Gar1, a protein of the H/ACA RNA-protein complex, here from Candidatus Marsarchaeota, asks a binder to do several kinds of chemistry in a small space. Its site combines a strand with free backbone hydrogen-bonding groups, a patch of aromatic and aliphatic side chains, and nearby charges of both signs. A binder has to cover the greasy part without leaving the polar groups short of partners.

Target sequence: MKKLGKVLHVSPVTKRLILRCSEQLLPKGYVVDATGFVVGKIDDVFGPVTRPYCAVKLARGIDPEKYVGSQLFVVDVAEKSKNLRKAY

Starting design, a 66-residue minibinder: SKYAEELLEKLEKKLSEKEVEELKKVFKNPKGAKVEREFLGKRLYFYASKSPEDFLEALAREILNQ

Modelled complex:
């Protein structure tokens, strides 16, 4: 689990969570809260290249206002894994 | 949109006419692709947003909140 950033606000238009990324590269994988619940995925990276904003598109049914001010994290696709659909 | 118009109005009050003209060009052609932009001799490197309003809000935060 890798820190992504703290949610600054909710876009009034797209309803995505807007936060500063702590990474220079767009992280791949799922966005989770501190308990490990998947909240969504990074949908967009924009703004200054040295300190970019990320937009997180929330999974259905999640209230975006719940997460304003919260620290979010990224898990690797393999680690969080629905992409490790069972070899069994 | 109304939100984008409000943001543009705030930016126009803080920027030169040339800077506003450049901002309007970016707003008219916001692509979801990474983009590098130069505003009036200063090199501003931005990733463009898929959303024109989210891009404009990010730019406003960088210019007005500084």
């Amino acid at each position: 689990m890798k820190k992504l950033g703290k949610v600054l606000h909710v876009s009034p238009v797209t309803k995505r969570l807007i936060l500063r990324c702590s990474e220079q590269l767009l992280p791949k994988g799922y966005v989770v809260d501190a308990t490990g619940f998947v909240v969504g995925k990074i949908d967009d990276v924009f703004g200054p290249v040295t300190r970019p904003y990320c937009a997180v598109k929330l999974a259905r049914g999640i209230d975006p206002e719940k997460y304003v001010g919260s620290q979010l994290f990224v898990v690797d696709v393999a680690e969080k894994s629905k992409n490790l659909r069972k070899a069994y | 949109s109304k939100y984008a118009e409000e943001l543009l109005e705030k930016l126009e009050k803080k920027l030169s006419e040339k800077e506003v003209e450049e901002l309007k060009k970016v707003f008219k052609n916001p692509k979801g692709a990474k983009v590098e932009r130069e505003f009036l001799g200063k090199r501003l490197y931005f990733y463009a947003s898929k959303s024109p309003e989210d891009f404009l809000e990010a730019l406003a935060r960088e210019i007005l909140n500084q």

All structures and binding effects described here were predicted by computation, and none was measured.

In the starting model, the binder's second strand paired with the target backbone, binder Y45 with target V49 and binder Y47 with target G47. The following loop met target D43 and D44, and the third helix lay across target F46, Y53 and H9. A script chose the changes, and each trial was built on and compared with the running best, initially the starting design.

Trial 1 made E53N and E57K in the third helix. Binder E53 had rested against target V13, while E57 had hydrogen-bonded to target H9. The pair was predicted to weaken binding and was dropped. No reliable bound arrangement emerged, so new contacts could not be read. The shift toward positive charge may have suited a site containing arginines poorly.

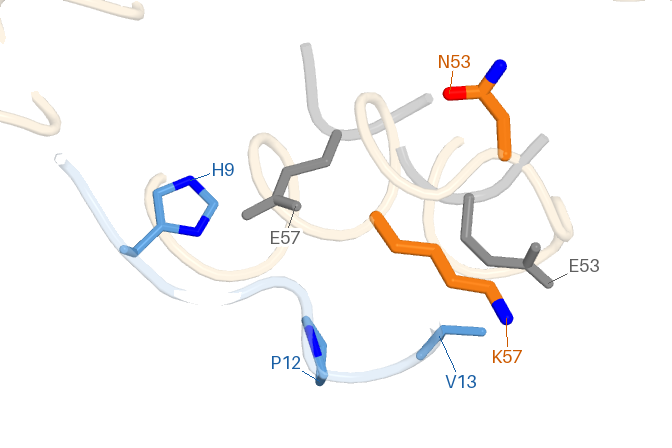
Binder changes E53N and E57K near target H9, P12 and V13, with old side chains in gray, new ones in orange and target residues in blue. In every panel, a dashed line is a polar contact in that particular model; the text follows the consensus of the predictions, so the two can differ.

Trial 2 combined K50N with E57S. In the loop, binder K50 had formed a salt bridge with target D43 and hydrogen bonds with D43 and D44; E57 had bonded to target H9. The result was predicted to be neutral, and the starting design stayed. N50 lost the salt bridge but kept those hydrogen bonds and added one to target R16, while S57 made no lasting contact. Either the lost interactions mattered little, or the new bond offset them.

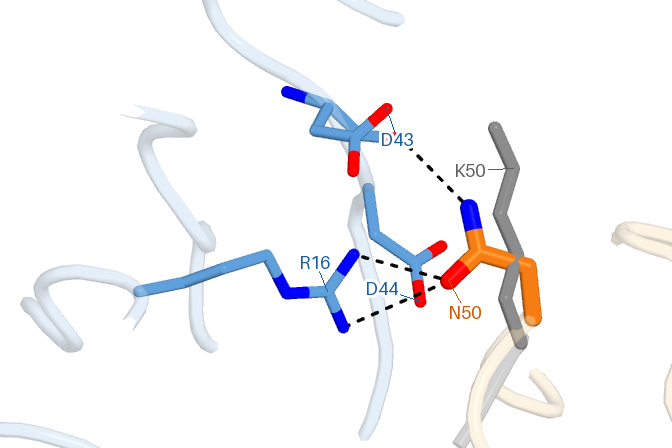
Binder K50N beside target R16, D43 and D44.

Trial 3 introduced Y47N, A58P and R61M. From the second strand, binder Y47 had lain against target V45, F46, V49 and P52. In the third helix, A58 had touched target F46 and Y53, and R61 had hydrogen-bonded to target H9. This set was expected to hurt and was discarded. The binder could not be placed with confidence. Asparagine offers far less packing surface than tyrosine, and proline disrupts helices, so either could have contributed.

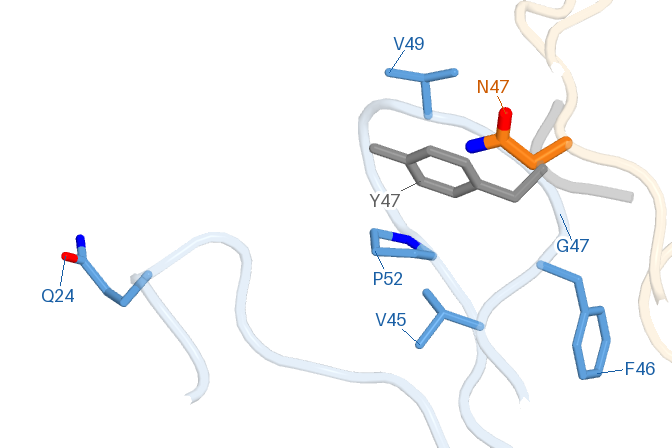
Binder Y47N among target V45, F46, G47, V49 and P52.

In trial 4, Y3E replaced a first-helix ring that had leaned on target P12 and V13, and R61L replaced the arginine bonded to target H9. The combination was predicted to be deleterious and was not kept. Its docking was uncertain. Putting a charge by a nonpolar loop and removing a hydrogen-bond donor were both plausible costs.

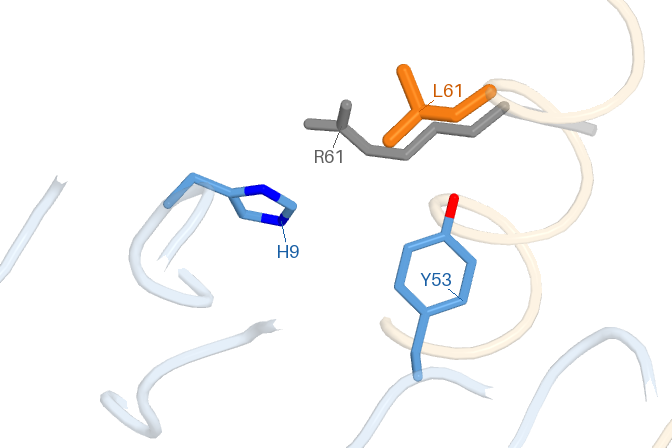
Binder R61L near target H9 and Y53.

Trial 5 tried A48F, K50T and E62V. Binder A48, in the second strand, had only grazed target D44 through F46. K50 had paired with target D43, and E62, in the third helix, had formed a salt bridge with target R20 and a hydrogen bond with target Y53. Binding was predicted to weaken, so the running best held. There was no dependable complex to inspect, but valine cannot reproduce glutamate's polar bonds, and phenylalanine may have crowded the strand pairing.

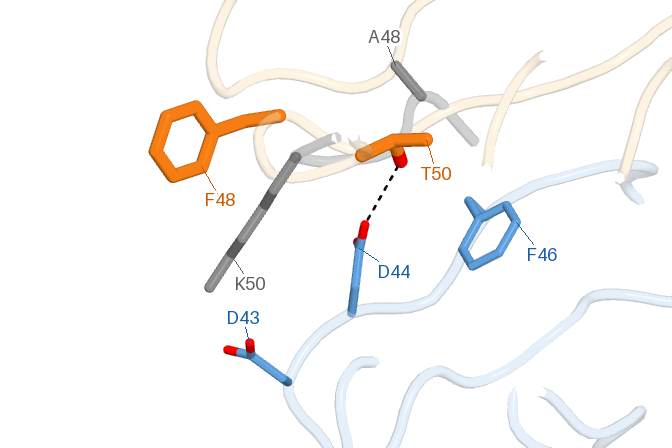
Binder K50T and A48F beside target D43, D44 and F46.

Trial 6 brought together Y3L, S49V and E57Q. Binder Y3 had touched target P12 and V13, the loop residue S49 had hydrogen-bonded to target D44 and touched target F46, and E57 had bonded to target H9. These changes were expected to hurt and were left behind. The binding geometry was unresolved. One possible cost was the serine hydroxyl, a good partner for an aspartate that valine cannot imitate.

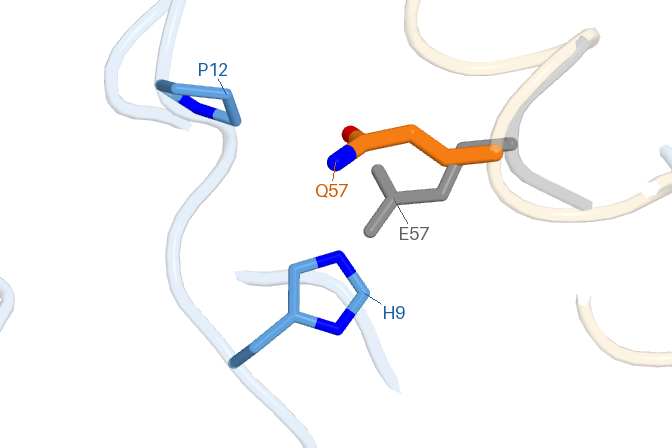
Binder E57Q near target H9 and P12.

Trial 7 made A48P, E53R and R61P. Binder A48 had sat lightly against the target strand, E53 against target V13, and R61 against target H9. The set was predicted to be deleterious and was rejected. No trustworthy placement was found. Proline lacks the amide hydrogen that strands and helices rely on, so the binder's own fold may have suffered, although the charge reversal could also have mattered.

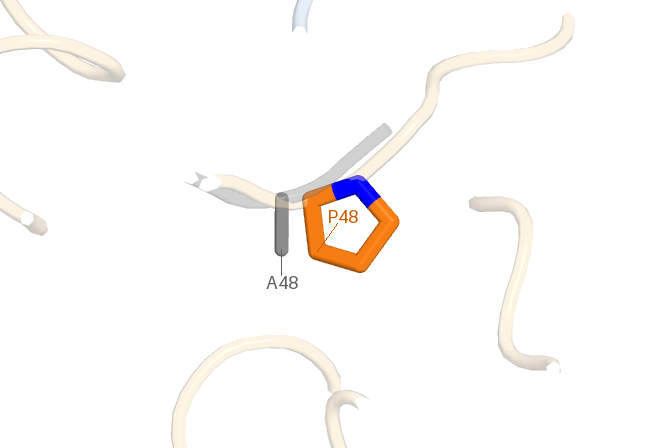
Binder A48P, with no target residue close enough to be drawn.

Trial 8 paired E57H with A58M, at neighboring helix positions where glutamate had bonded to target H9 and alanine had nestled against target F46 and Y53. The pair was predicted to weaken binding, leaving the starting design in place. New contacts were too uncertain to describe. If alanine's methyl group already filled the space by those rings, methionine would have been hard to accommodate.

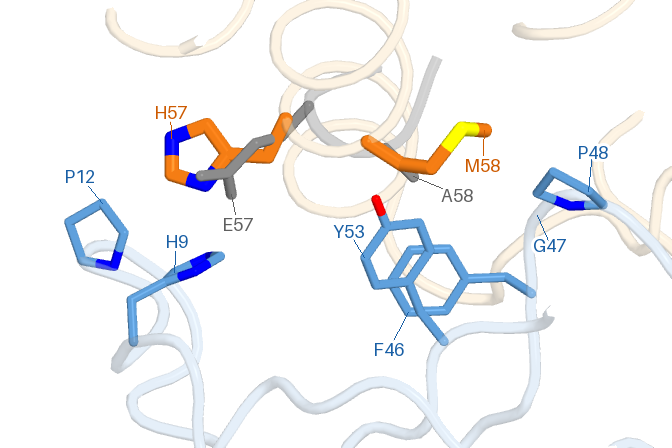
Binder A58M and E57H near target H9, P12, F46 and Y53.

Trial 9 made R37I in the first strand and F55L in the third helix. Binder R37 had had no persistent target contact, and F55 had only brushed target F46. The pair was predicted to strengthen binding greatly and became the running best.

L55 now packed against target F46, while I37 stayed off the interface. Elsewhere, binder K34 gained contact with target V49, but A58 lost target F46, E62 lost target P48, and R61 lost its hydrogen bond to target H9. The smaller leucine may have let the helix settle differently over the target's ring. Isoleucine favors strands and may have steadied the fold, so neither change could take sole credit.

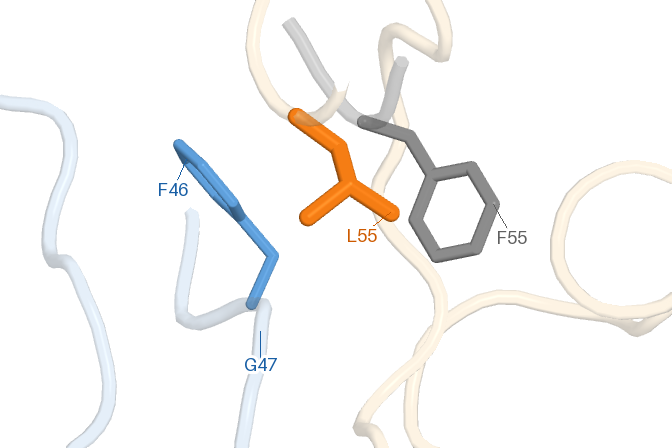
Binder F55L beside target F46 and G47.

Trial 10 tested E36P and E57S on this new background. Binder E36, in the first strand, had made no regular contact with the target, and E57 now lay against target P12. The changes were expected to hurt and were not adopted. P36 remained off the target, S57 only skimmed target H9 and P12, and binder K34 lost its contact with target V49. Since E57S had been part of a neutral pair earlier, a proline distorting the strand was a reasonable suspect, though the thinner packing at 57 may have counted too.

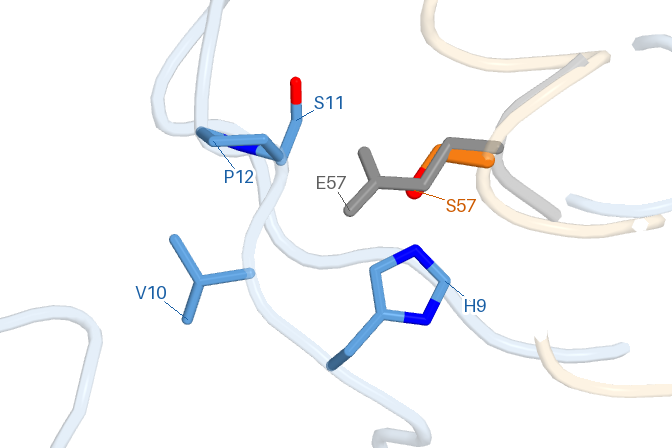
Binder E57S near target H9, V10, S11 and P12.

Trial 11 combined K25R, E53D and R61H. Binder K25, in the second helix, had no stable target partner; E53 had touched target V13, and R61 target H9. The set was predicted to be strongly deleterious and was dropped. R25 still had no partner, D53 still reached target V13, and H61 no longer held target H9. Shortening side chains along the helix may have loosened its fit, but the contacts only partly explained so large an effect.

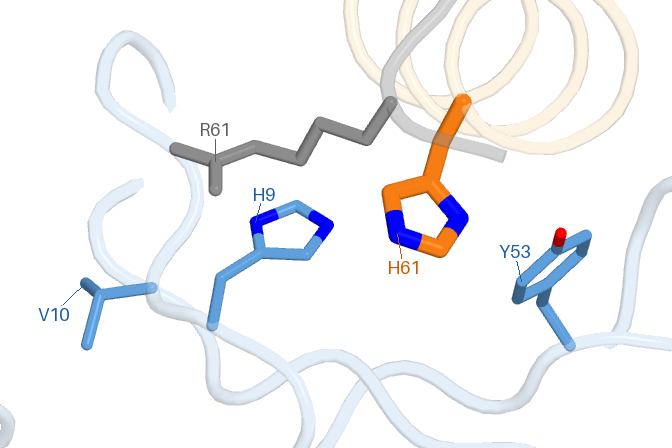
Binder R61H near target H9, V10 and Y53.

Trial 12 made Y47F, S49A and E53D. Binder Y47 had covered target V45, F46, V49 and P52, S49 had bonded to target D44, and E53 had touched target V13. Binding was predicted to weaken sharply, and the running best stood.

F47 kept the backbone bond to target G47 but lost target V45 and P52. A49 still touched target F46 without bonding to D44, and D53 stayed on target V13. The unchanged binder D54 also lost its salt bridge with target R16. The missing hydroxyls may have helped position the wider interface, although E53D, shared with the previous trial, could also have been responsible.

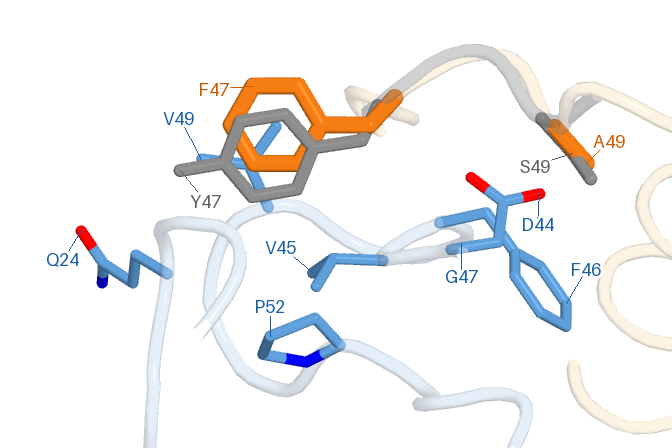
Binder Y47F and S49A among target Q24, D44, V45, F46, V49 and P52.

Trial 13 introduced Y47R, S51R and L55F. Binder Y47 had lain along the target's nonpolar patch, the loop residue S51 had been in faint contact with target T14, R16 and D44, and L55 had pressed on target F46. The trio was expected to hurt substantially and was discarded. It gave no convincing bound structure. Possible reasons included losing the tyrosine ring, placing a positive charge near target R16, and undoing the leucine from trial 9.

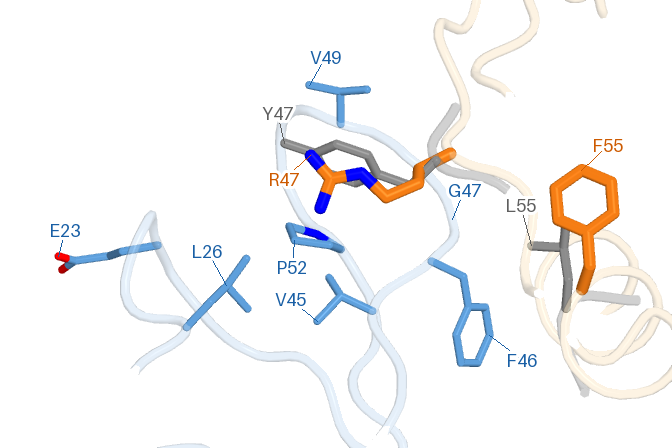
Binder Y47R and L55F near target V45, F46, G47, V49 and P52.

Trial 14 paired S49K with A58I. Binder S49 had bonded to target D44 beside target F46, while A58 had packed against target Y53 and hydrogen-bonded to it through the backbone. A large weakening of binding was predicted, and neither change was kept. The binder's position was uncertain. Lysine might seem a natural match for an aspartate, but both small residues probably occupied spaces too tight for their replacements.

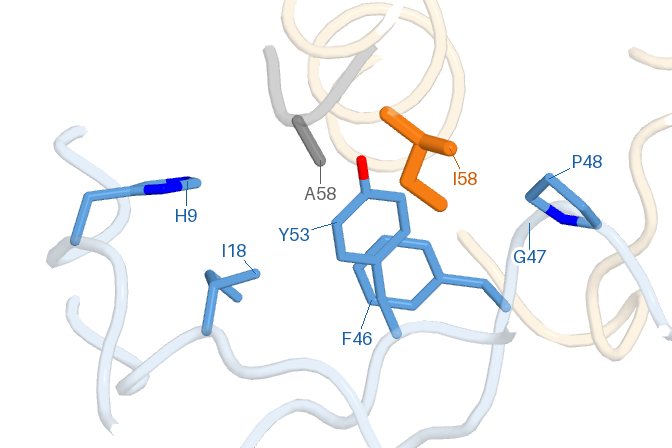
Binder A58I, laid onto the earlier design's pose, near target H9, I18, F46 and Y53.

Trial 15 made K34I and F39Y in the first strand and L44Q in the second. Of the old binder residues, only K34 had consistently touched the target, at V49. The set was predicted to be beneficial, and all of it entered the running best. I34 kept the contact with target V49, Y39 stayed clear, and Q44 just reached target P48. Isoleucine may have been a better nonpolar neighbor for valine, and the other changes may have suited the binder's surface, but the contacts shifted too little to settle it.

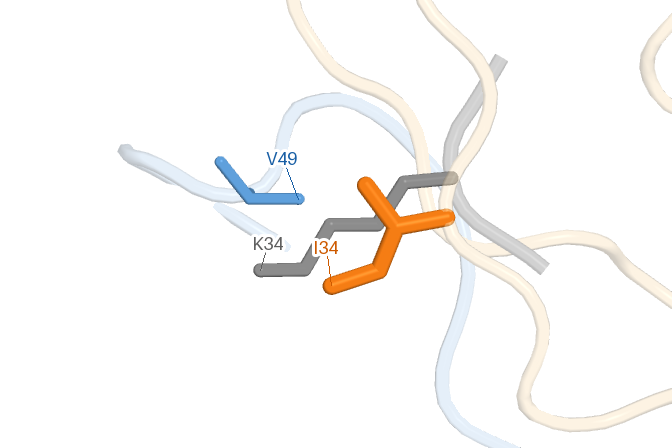
Binder K34I beside target V49.

Trial 16 combined Y3T with K25R. Binder Y3 had rested on target P12 and V13, whereas K25 had lacked a lasting contact. The pair was expected to help and was carried forward. T3 only grazed target V13, and R25 remained off the interface, so the contacts did not explain the gain. The result did suggest that the ring at binder position 3 was dispensable here, and that K25R was unlikely to have been the main problem in trial 11.

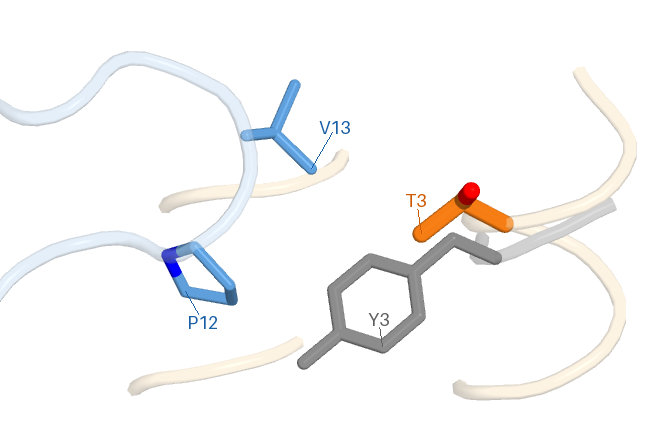
Binder Y3T near target P12 and V13.

Trial 17 tried K31E and A58R. In the running best, the binder's loop residue K31 had hydrogen-bonded to the backbone of target D43, and A58 had sat against target Y53. The changes were predicted to be strongly deleterious and were rejected. No reliable complex was obtained. Glutamate may have been repelled by the target's aspartates, and arginine probably needed more room than position 58 offered, in keeping with the other replacements of that alanine.

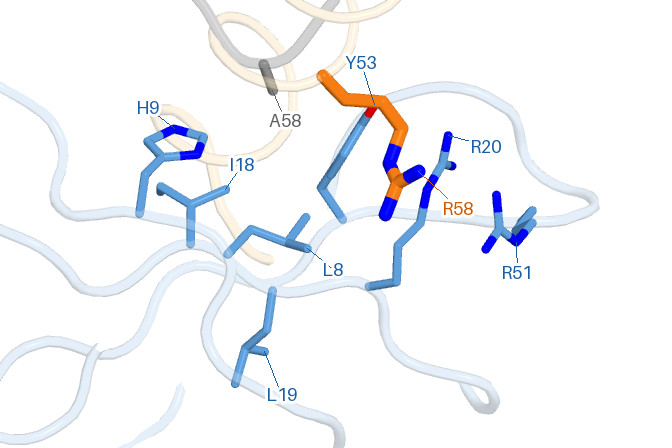
Binder A58R, laid onto the earlier design's pose, near target H9, I18, R20 and Y53.

Trial 18 made K13A and R61H. Binder K13, in the first helix, had made no sustained target contact, and R61 had lain against target H9. The pair was predicted to weaken binding and was set aside. A13 stayed off the target and H61 still touched target H9, but binder D54 lost its salt bridge with target R16. Histidine may have subtly shifted the helix, though an indirect effect of K13A could not be excluded.

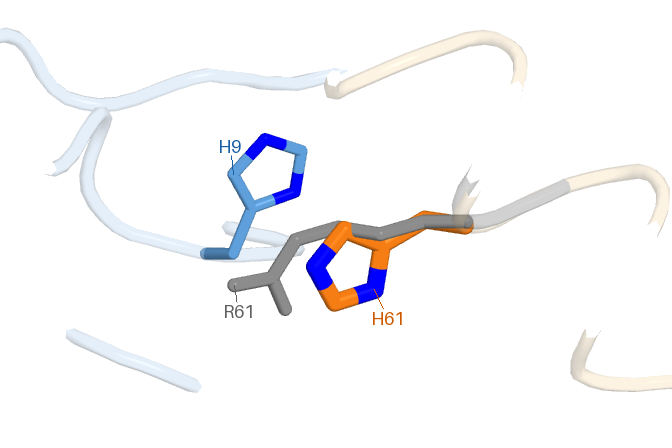
Binder R61H beside target H9.

The best design overall came from trial 16 and carried Y3T, K25R, K34I, R37I, F39Y, L44Q and F55L. Together these were predicted to strengthen binding greatly over the start, and the interface was modelled with confidence.

Final sequence: SKTAEELLEKLEKKLSEKEVEELKRVFKNPKGAIVEIEYLGKRQYFYASKSPEDLLEALAREILNQ

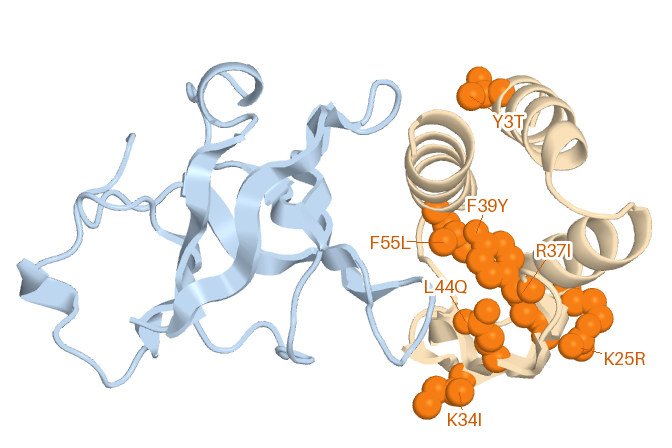
The whole final complex, with the target in pale blue, the binder in pale orange and side chains that differ from the start as orange spheres.

For this target, the predictions favored a paired strand with a closely fitted helix beside it. Binder Y45, F46 and Y47 supplied backbone pairing and aromatic cover around target G47, P48 and V49, and in the final model Y47 also hydrogen-bonded to target Q24. On the helix, the favored design had leucine at 55 against target F46, a small alanine at 58 against target Y53, and long side chains at 53, 57 and 61 reaching target V13, P12 and H9.

Around that center, the predictions favored matched polar partners: a small hydroxyl at binder 49 for target D44, a donor such as lysine at 50 for target D43, an acid at 54 for target S11, T14 and R16, and another at 62 for target R20 and Y53. Because changes always came in groups, and binder positions 45, 46 and 54 were never varied, these preferences remain inferences. The predictions disfavored designs with prolines in the strands or third helix, bulk at binder 48, 49 or 58, shorter side chains at 53 or 61, or a replacement for the tyrosine at 47.